Biochemist: The target is the Antitoxin Xre/MbcA/ParS-like toxin-binding domain-containing protein from Betaproteobacteria.

Target sequence: MMHEDTSFAELADQLAVLKRRQKELGLAALAHICRSDEVLAGRLRDAFGLDDEKAAEWLAQTGLAANASPIELLAGGRRDEVYNLLVSIAHGFGA

Starting minibinder: SMTKKEQMLDSLLIQMSVVQFFYNWLDEKAEKGEATEKELRKMDYLADYGKYLQEQYEYVKSL

This is the structural model for those sequences.
């Protein structure tokens, strides 16, 4: 029988694995957008500049509305909502 | 199905979360001394916009 107690060290290791996977998904999403949606990719560049890791973090960020990430919004066909979010914060940035 | 009020509140929460994410990112850069003048002005814009969104949220919630 597996022991029933999980140490905080084991929980932290598991969390690190999940964080790494989340980052990988964000980077994959960014790559997909750059290949398939030039206009949305442009808005991501306007918002994040050259910081691909931060863009990936945002794309995989849970806890927007109803715990949906931008990745999940895109998967649900809500691309224009993601685009409009990036437009809403673009004020004050030069292209 | 969501009512119009619920849709408005949901949209405001999404926008507030996005504003908070970008504000925190730029604030991290500013704390490291790495924020440009444009980025500092962007933080001011985001703070004002976030305040507006919070006011709209409270108003819609009260209806």
């Amino acid at each position: 029988m597996m022991h029933e107690d999980t140490s905080f060290a084991e929980l932290a290791d598991q969390l690190a694995v999940l964080k790494r996977r989340q980052k990988e998904l964000g980077l994959a999403a960014l790559a997909h957008i750059c290949r398939s949606d030039e206009v949305l990719a442009g808005r991501l560049r306007d918002a994040f500049g050259l910081d691909d890791e931060k863009a990936a973090e945002w794309l995989a960020q849970t806890g927007l509305a109803a715990n949906a990430s931008p990745i999940e919004l895109l998967a649900g066909g809500r691309r224009d909502e993601v685009y409009n979010l990036l437009v809403s914060i673009a004020h004050g940035f030069g292209a | 199905s969501m009512t119009k009020k619920e849709q408005m509140l949901d949209s405001l929460l999404i926008q507030m979360s996005v504003v908070q994410f970008f504000y925190n990112w730029l604030d991290e850069k500013a704390e490291k001394g790495e924020a440009t003048e444009k980025e500092l002005r962007k933080m001011d814009y985001l703070a004002d916009y976030g305040k507006y969104l919070q006011e709209q949220y409270e108003y819609v919630k009260s209806l």

Structural biologist: All structures and outcomes here are computed predictions, with no experimental measurement behind them.

Biochemist: What does arginine in place of the binder's Lys42 do?

Structural biologist: Lys42 hydrogen-bonds to the target backbone at Ile89 and Ala90 and rests against Phe93. Arginine ranks about the same, so lysine stays. The new side chain only grazes the target, suggesting those bonds are dispensable.

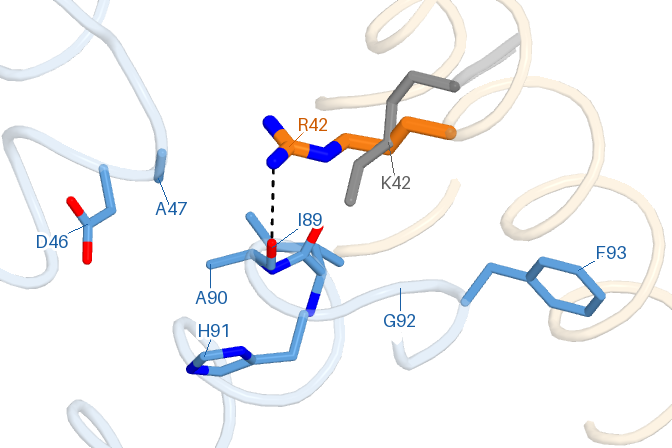
Arginine in place of Lys42 near target Ile89, Ala90 and Phe93, with the old side chain gray, the new orange and target residues blue. In every panel, a dashed line is a polar contact in that particular model; only those that persist from model to model count as bonds in the text.

Biochemist: And glycine in place of Phe21?

Structural biologist: That ring, on the binder's first helix, lies against target Phe48, Lys54, Glu57, Trp58 and Gln61. The design ranks far lower, and no reliable complex emerges. Glycine removes a broad packing surface and may also loosen the helix.

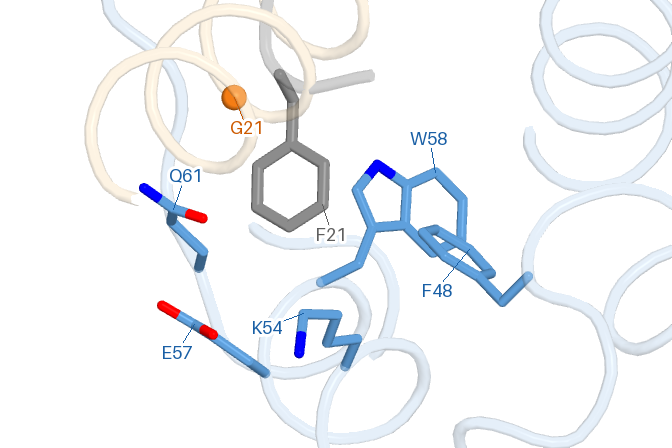
Glycine in place of Phe21, with target Phe48, Trp58 and Gln61.

Biochemist: What about leucine in place of Phe21?

Structural biologist: The same contacts are at stake, and this too is far inferior by the score. The binder's placement is uncertain, but hydrophobicity alone seems insufficient: the site probably needs a large, flat ring.

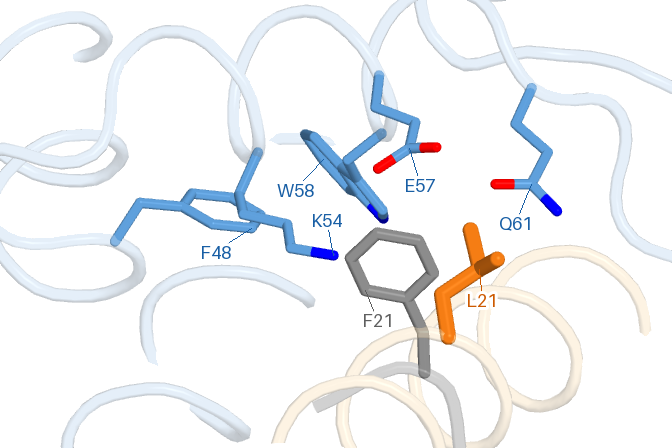
Leucine in place of Phe21, with target Phe48, Lys54 and Trp58.

Biochemist: How does methionine in place of Val18 fare?

Structural biologist: Val18, on the first helix, touches target Trp58, Leu85 and Ile89. The ranking hardly moves, and valine stays. Methionine keeps Trp58 and Leu85 but loses Ile89; its flexible chain apparently fits without adding anything.

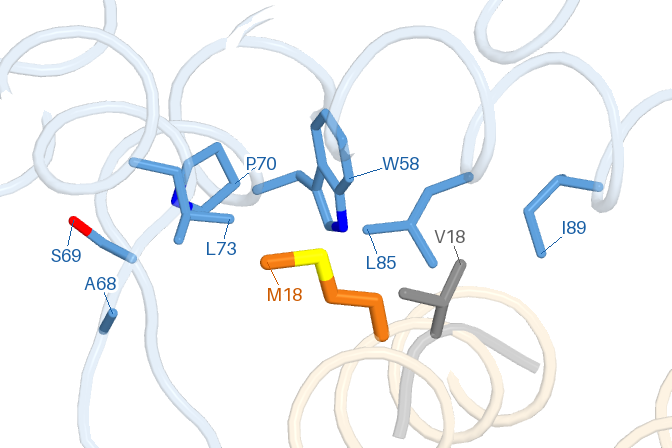
Methionine in place of Val18, with target Trp58, Leu85 and Ile89.

Biochemist: Suppose one step puts arginine in place of Glu28, lysine in place of Glu39 and alanine in place of Leu46?

Structural biologist: Glu28 brushes target Lys54, Glu39 has no lasting contact, and Leu46, on the second helix, leans on target Ile89. The combination ranks far lower and yields no dependable arrangement. Lost leucine packing or repulsion near Lys54 could contribute, but the changes cannot be separated.

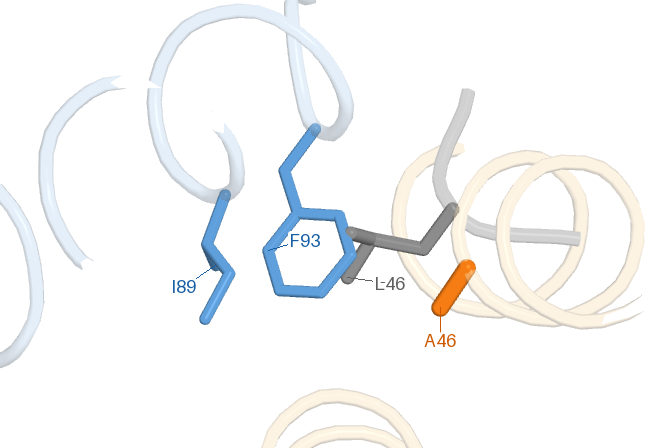
Alanine in place of Leu46, with target Ile89 and Phe93.

Biochemist: What happens with tyrosine in place of Phe21?

Structural biologist: Phenylalanine occupies the patch around target Phe48 and Trp58. Tyrosine is inferior by the score. It retains most of the packing and hydrogen-bonds to target Glu57, but binder Phe22 loses Trp58. Accommodating the hydroxyl may cost more than its bond returns.

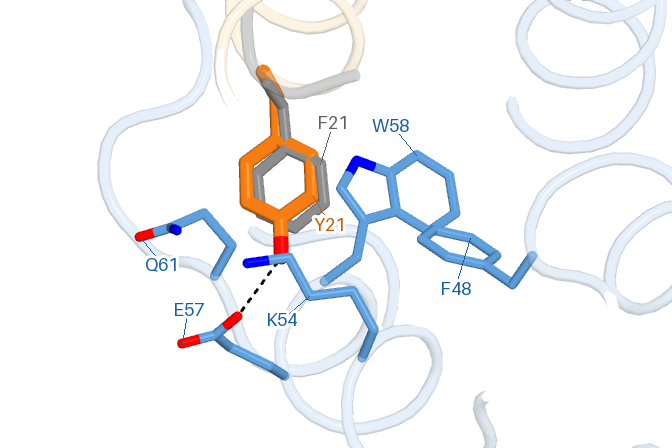
Tyrosine in place of Phe21, with target Phe48, Glu57 and Trp58.

Biochemist: And glutamate in place of Asp10?

Structural biologist: Asp10, on the first helix, only skims target Ala65 and Ala66. This design ranks higher and becomes the parent, the base for further changes. Glu10 forms a salt bridge with target Arg78, probably because its extra methylene provides the reach.

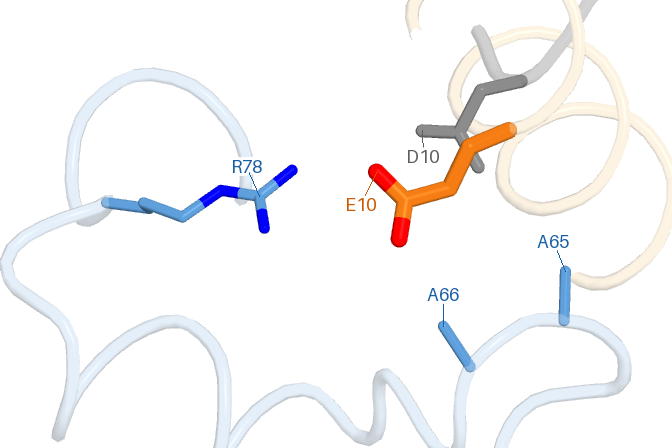
Glutamate in place of Asp10, with target Ala65, Ala66 and Arg78.

Biochemist: What of lysine in place of Tyr49?

Structural biologist: Tyr49, on the second helix, rests on target Ser88. The result is level with the parent, which stands. Lysine also lies against Ser88, so that contact seems not to require a ring.

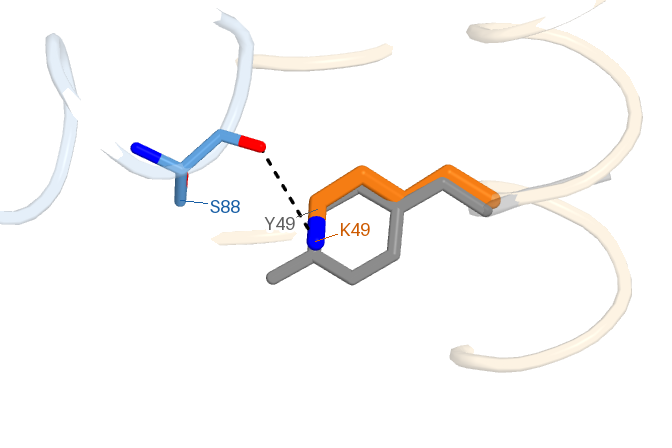
Lysine in place of Tyr49, with target Ser88.

Biochemist: How about glutamate in place of Ser17?

Structural biologist: Ser17 touches Leu64 in a target loop. The ranking is essentially unchanged, so serine remains. Glutamate spreads along target Gly63 to Ala65 and hydrogen-bonds to the backbone of Leu64 and Ala65. The cost of stripping water from a flexible, charged chain may offset those bonds.

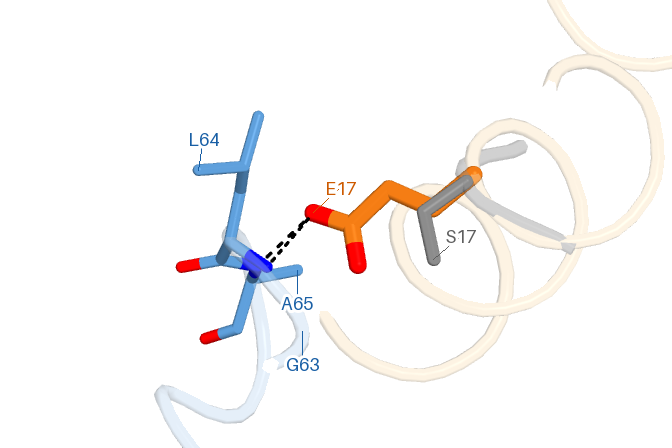
Glutamate in place of Ser17, with target Gly63, Leu64 and Ala65.

Biochemist: What comes of proline in place of Lys4, aspartate in place of Ser17 and lysine in place of Leu40?

Structural biologist: Of these, only Ser17 has a steady target contact, with Leu64. The design is superior by the score, and all three changes enter the parent. Asp17 hydrogen-bonds to the target backbone at Leu64, Ala65 and Ala66, and binder Leu13 and Ile14 gain Ala66, though binder Phe22 and Leu46 lose some packing. Pro4 and Lys40 stay off the interface. A short carboxylate plausibly suits the loop's backbone amides, but this step does not isolate its effect.

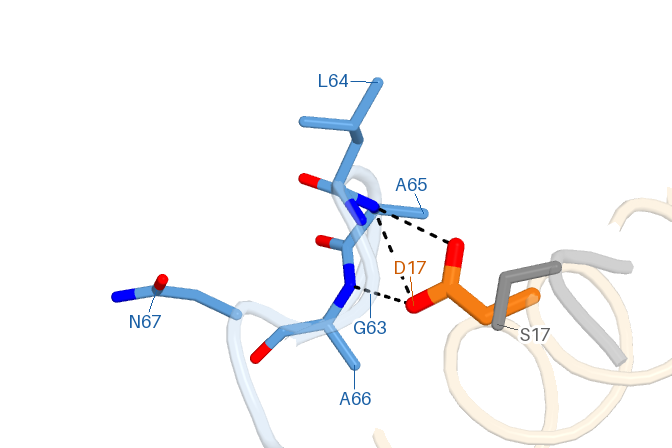
Aspartate in place of Ser17, with the target loop from Gly63 to Asn67.

Biochemist: And tyrosine in place of Val18?

Structural biologist: Valine still sits against target Trp58, Leu85 and Ile89. Tyrosine ranks far lower. It reaches target Pro70, but both it and binder Lys42 lose packing against Ile89. The rigid ring is probably too bulky for a space that accepts pliable methionine.

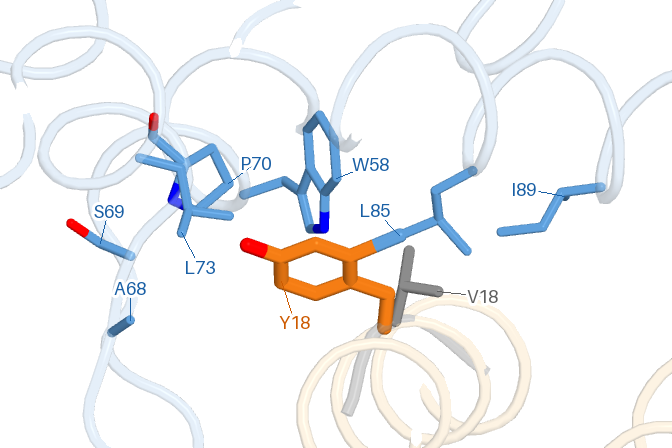
Tyrosine in place of Val18, with target Trp58, Pro70, Leu85 and Ile89.

Biochemist: What about serine in place of Phe22, asparagine in place of Trp25 and tryptophan in place of Leu46?

Structural biologist: Phe22 covers target Ala47, Phe48 and Ile89; Trp25 covers target Phe48, Asp51 and Lys54; Leu46 now just grazes Ile89. By the score, this is far inferior. The binder shifts, with Ser22 hardly reaching the target, Asn25 bonding to Lys54 and Trp46 meeting target Phe93. Removing both rings from around Phe48 is a likely cause, although the added bulk could also matter.

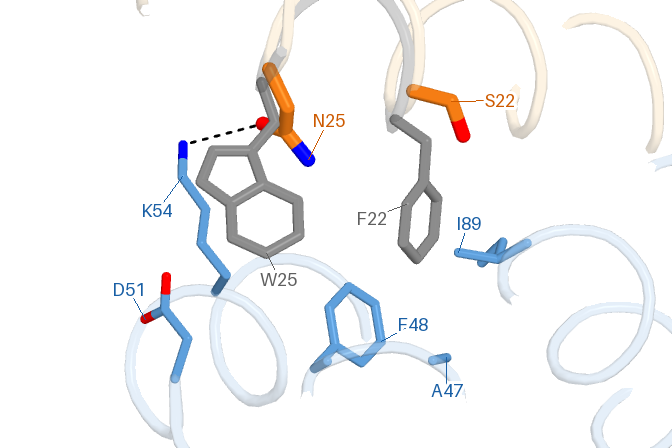
Asparagine in place of Trp25 and serine in place of Phe22, with target Phe48, Lys54 and Ile89.

Biochemist: How does tyrosine in place of Phe22 compare?

Structural biologist: The parent's ring contacts target Ala47, Phe48 and Ile89. The two designs rank about equally, and phenylalanine stays. Tyrosine lies against target Phe93 instead, as do binder Val18 and Val19, so new packing may compensate for what is lost.

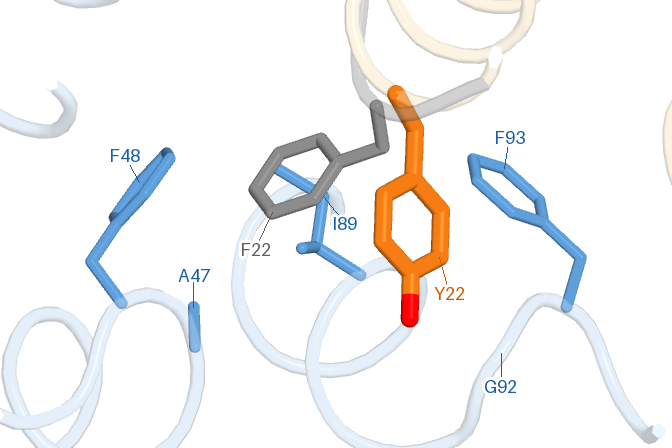
Tyrosine in place of Phe22, with target Phe48, Ile89 and Phe93.

Biochemist: Take lysine in place of Leu13, leucine in place of Phe22 and histidine in place of Lys42. What follows?

Structural biologist: Leu13 touches target Ala65 and Ala66, Phe22 fills its patch beside target Phe48, and Lys42 meets target Ile89 and Phe93. Together the changes rank far lower. No trustworthy complex is predicted, so contacts cannot explain the drop, though lost hydrophobic surface is plausible.

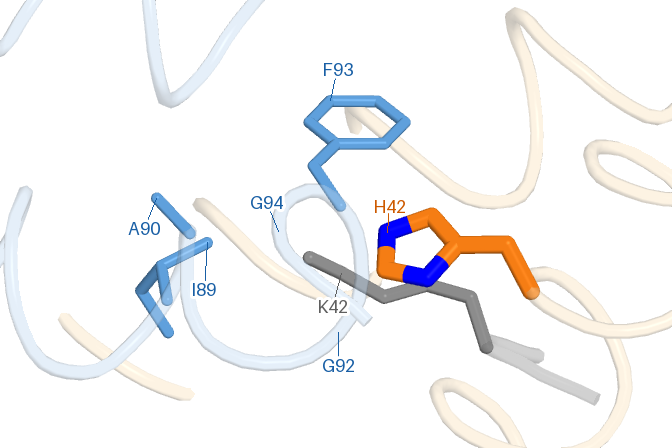
Histidine in place of Lys42, with target Ile89, Ala90 and Phe93.

Biochemist: And asparagine in place of Val18?

Structural biologist: Valine offers only nonpolar contact to target Trp58, Leu85 and Ile89. Asparagine ranks higher and joins the parent. It hydrogen-bonds to Trp58 and the Leu85 backbone, while binder Phe22 regains Trp58 and binder Leu46 regains Ile89. Binder Asp17 gives up its bond to target Leu64. A compact amide apparently satisfies polar groups within this greasy patch without crowding it.

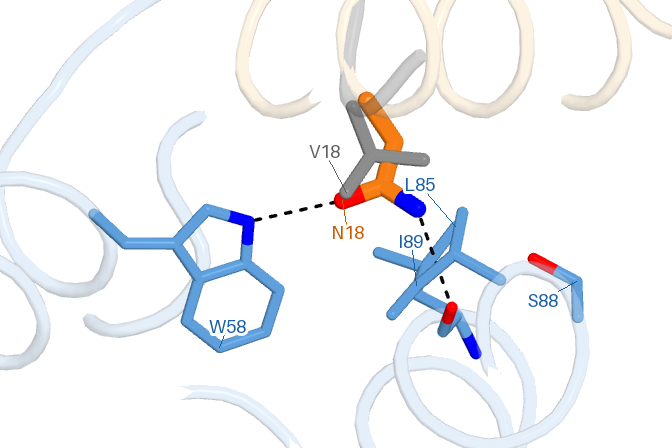
Asparagine in place of Val18, with target Trp58, Leu85 and Ile89.

Biochemist: What about glutamate in place of Asp17, leucine in place of Phe22 and lysine in place of Glu39?

Structural biologist: Asp17 bonds to the target backbone at Ala65 and Ala66, Phe22 touches target Ala47, Phe48, Trp58 and Ile89, and Glu39 has no regular partner. The design is far inferior by the score. Glu17 still engages the loop, but Leu22 keeps only Ile89, and binder Tyr45 loses target Ser88 and His91. The missing ring is the likeliest cause, though leucine is never tested alone here.

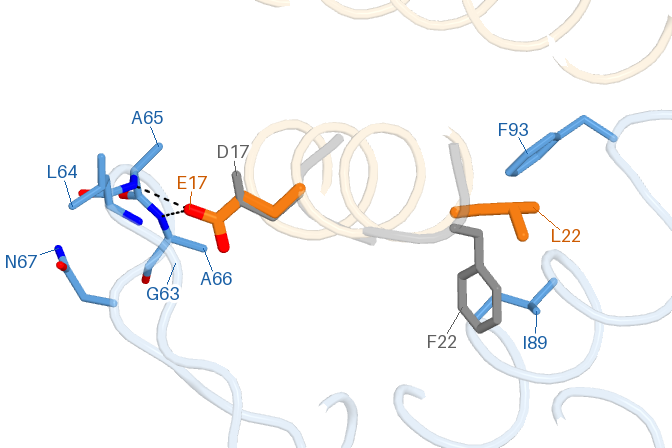
Glutamate in place of Asp17 and leucine in place of Phe22, with target Gly63 to Asn67, Ile89 and Phe93.

Biochemist: What does serine in place of Glu28 do?

Structural biologist: In this parent, Glu28 forms a salt bridge with target Lys54. The score is comparable, and glutamate stays. Serine makes no persistent contact, suggesting that the bridge contributes little.

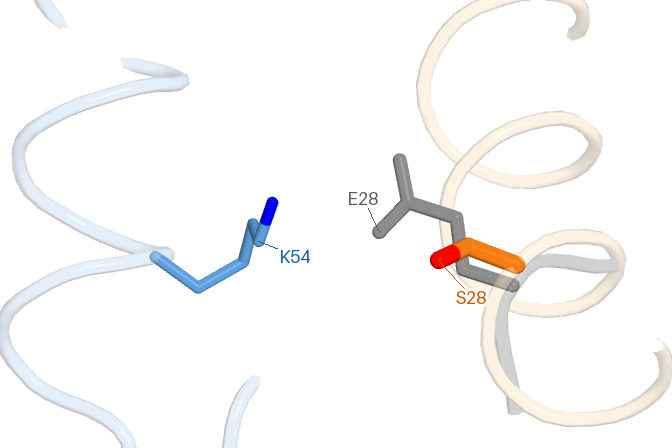
Serine in place of Glu28, with target Lys54.

Biochemist: And glutamine in place of Glu10?

Structural biologist: Glu10 pairs with target Arg78. Glutamine ranks alongside it, leaving the parent unchanged. The amide hydrogen-bonds to Arg78, so, given that the shorter aspartate ranks lower, reach seems to matter more than charge.

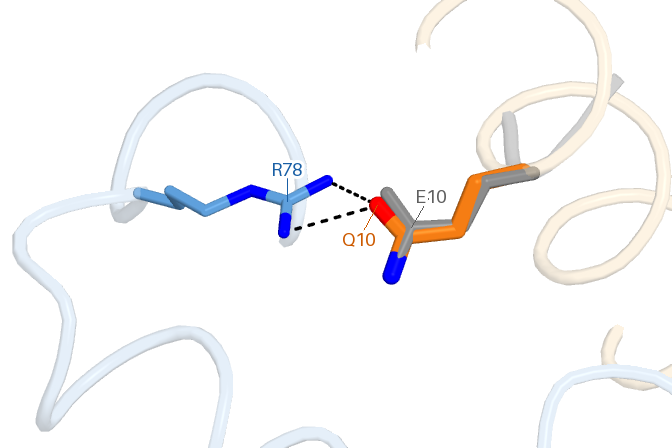
Glutamine in place of Glu10, with target Arg78.

Biochemist: Which design comes out best overall?

Structural biologist: The current parent, carrying Pro4, Glu10, Asp17, Asn18 and Lys40. It ranks far higher than the start, and its interface is confidently predicted.

Its sequence: SMTPKEQMLESLLIQMDNVQFFYNWLDEKAEKGEATEKEKRKMDYLADYGKYLQEQYEYVKSL

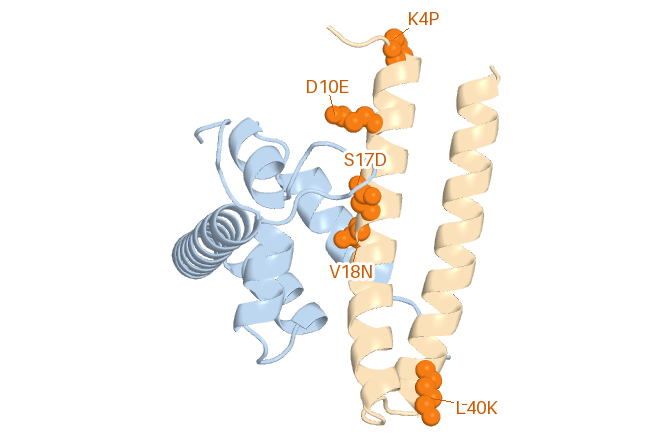
The whole final complex, with the target pale blue, the binder pale orange and side chains that differ from the start as orange spheres.

Biochemist: So what does this target want from a binder?

Structural biologist: The predictions favor an aromatic core of binder Phe21, Phe22 and Trp25 around target Phe48 and Trp58. Position 21 prefers phenylalanine to every alternative tried, while 22 also accepts tyrosine; the case for rings at 22 and 25 rests on combined changes. Beside that core, they favor polar side chains of suitable length: a small amide at 18 for target Trp58 and the Leu85 backbone, glutamate or glutamine at 10 for target Arg78, and possibly aspartate at 17 for the loop around target Ala65.

Binder positions 28, 42 and 49 each tolerate the single change tried. Avoid replacing Phe21, putting a bulky ring at 18 or stripping away the neighbouring aromatics, and do not assume that an extra hydrogen bond means stronger predicted binding.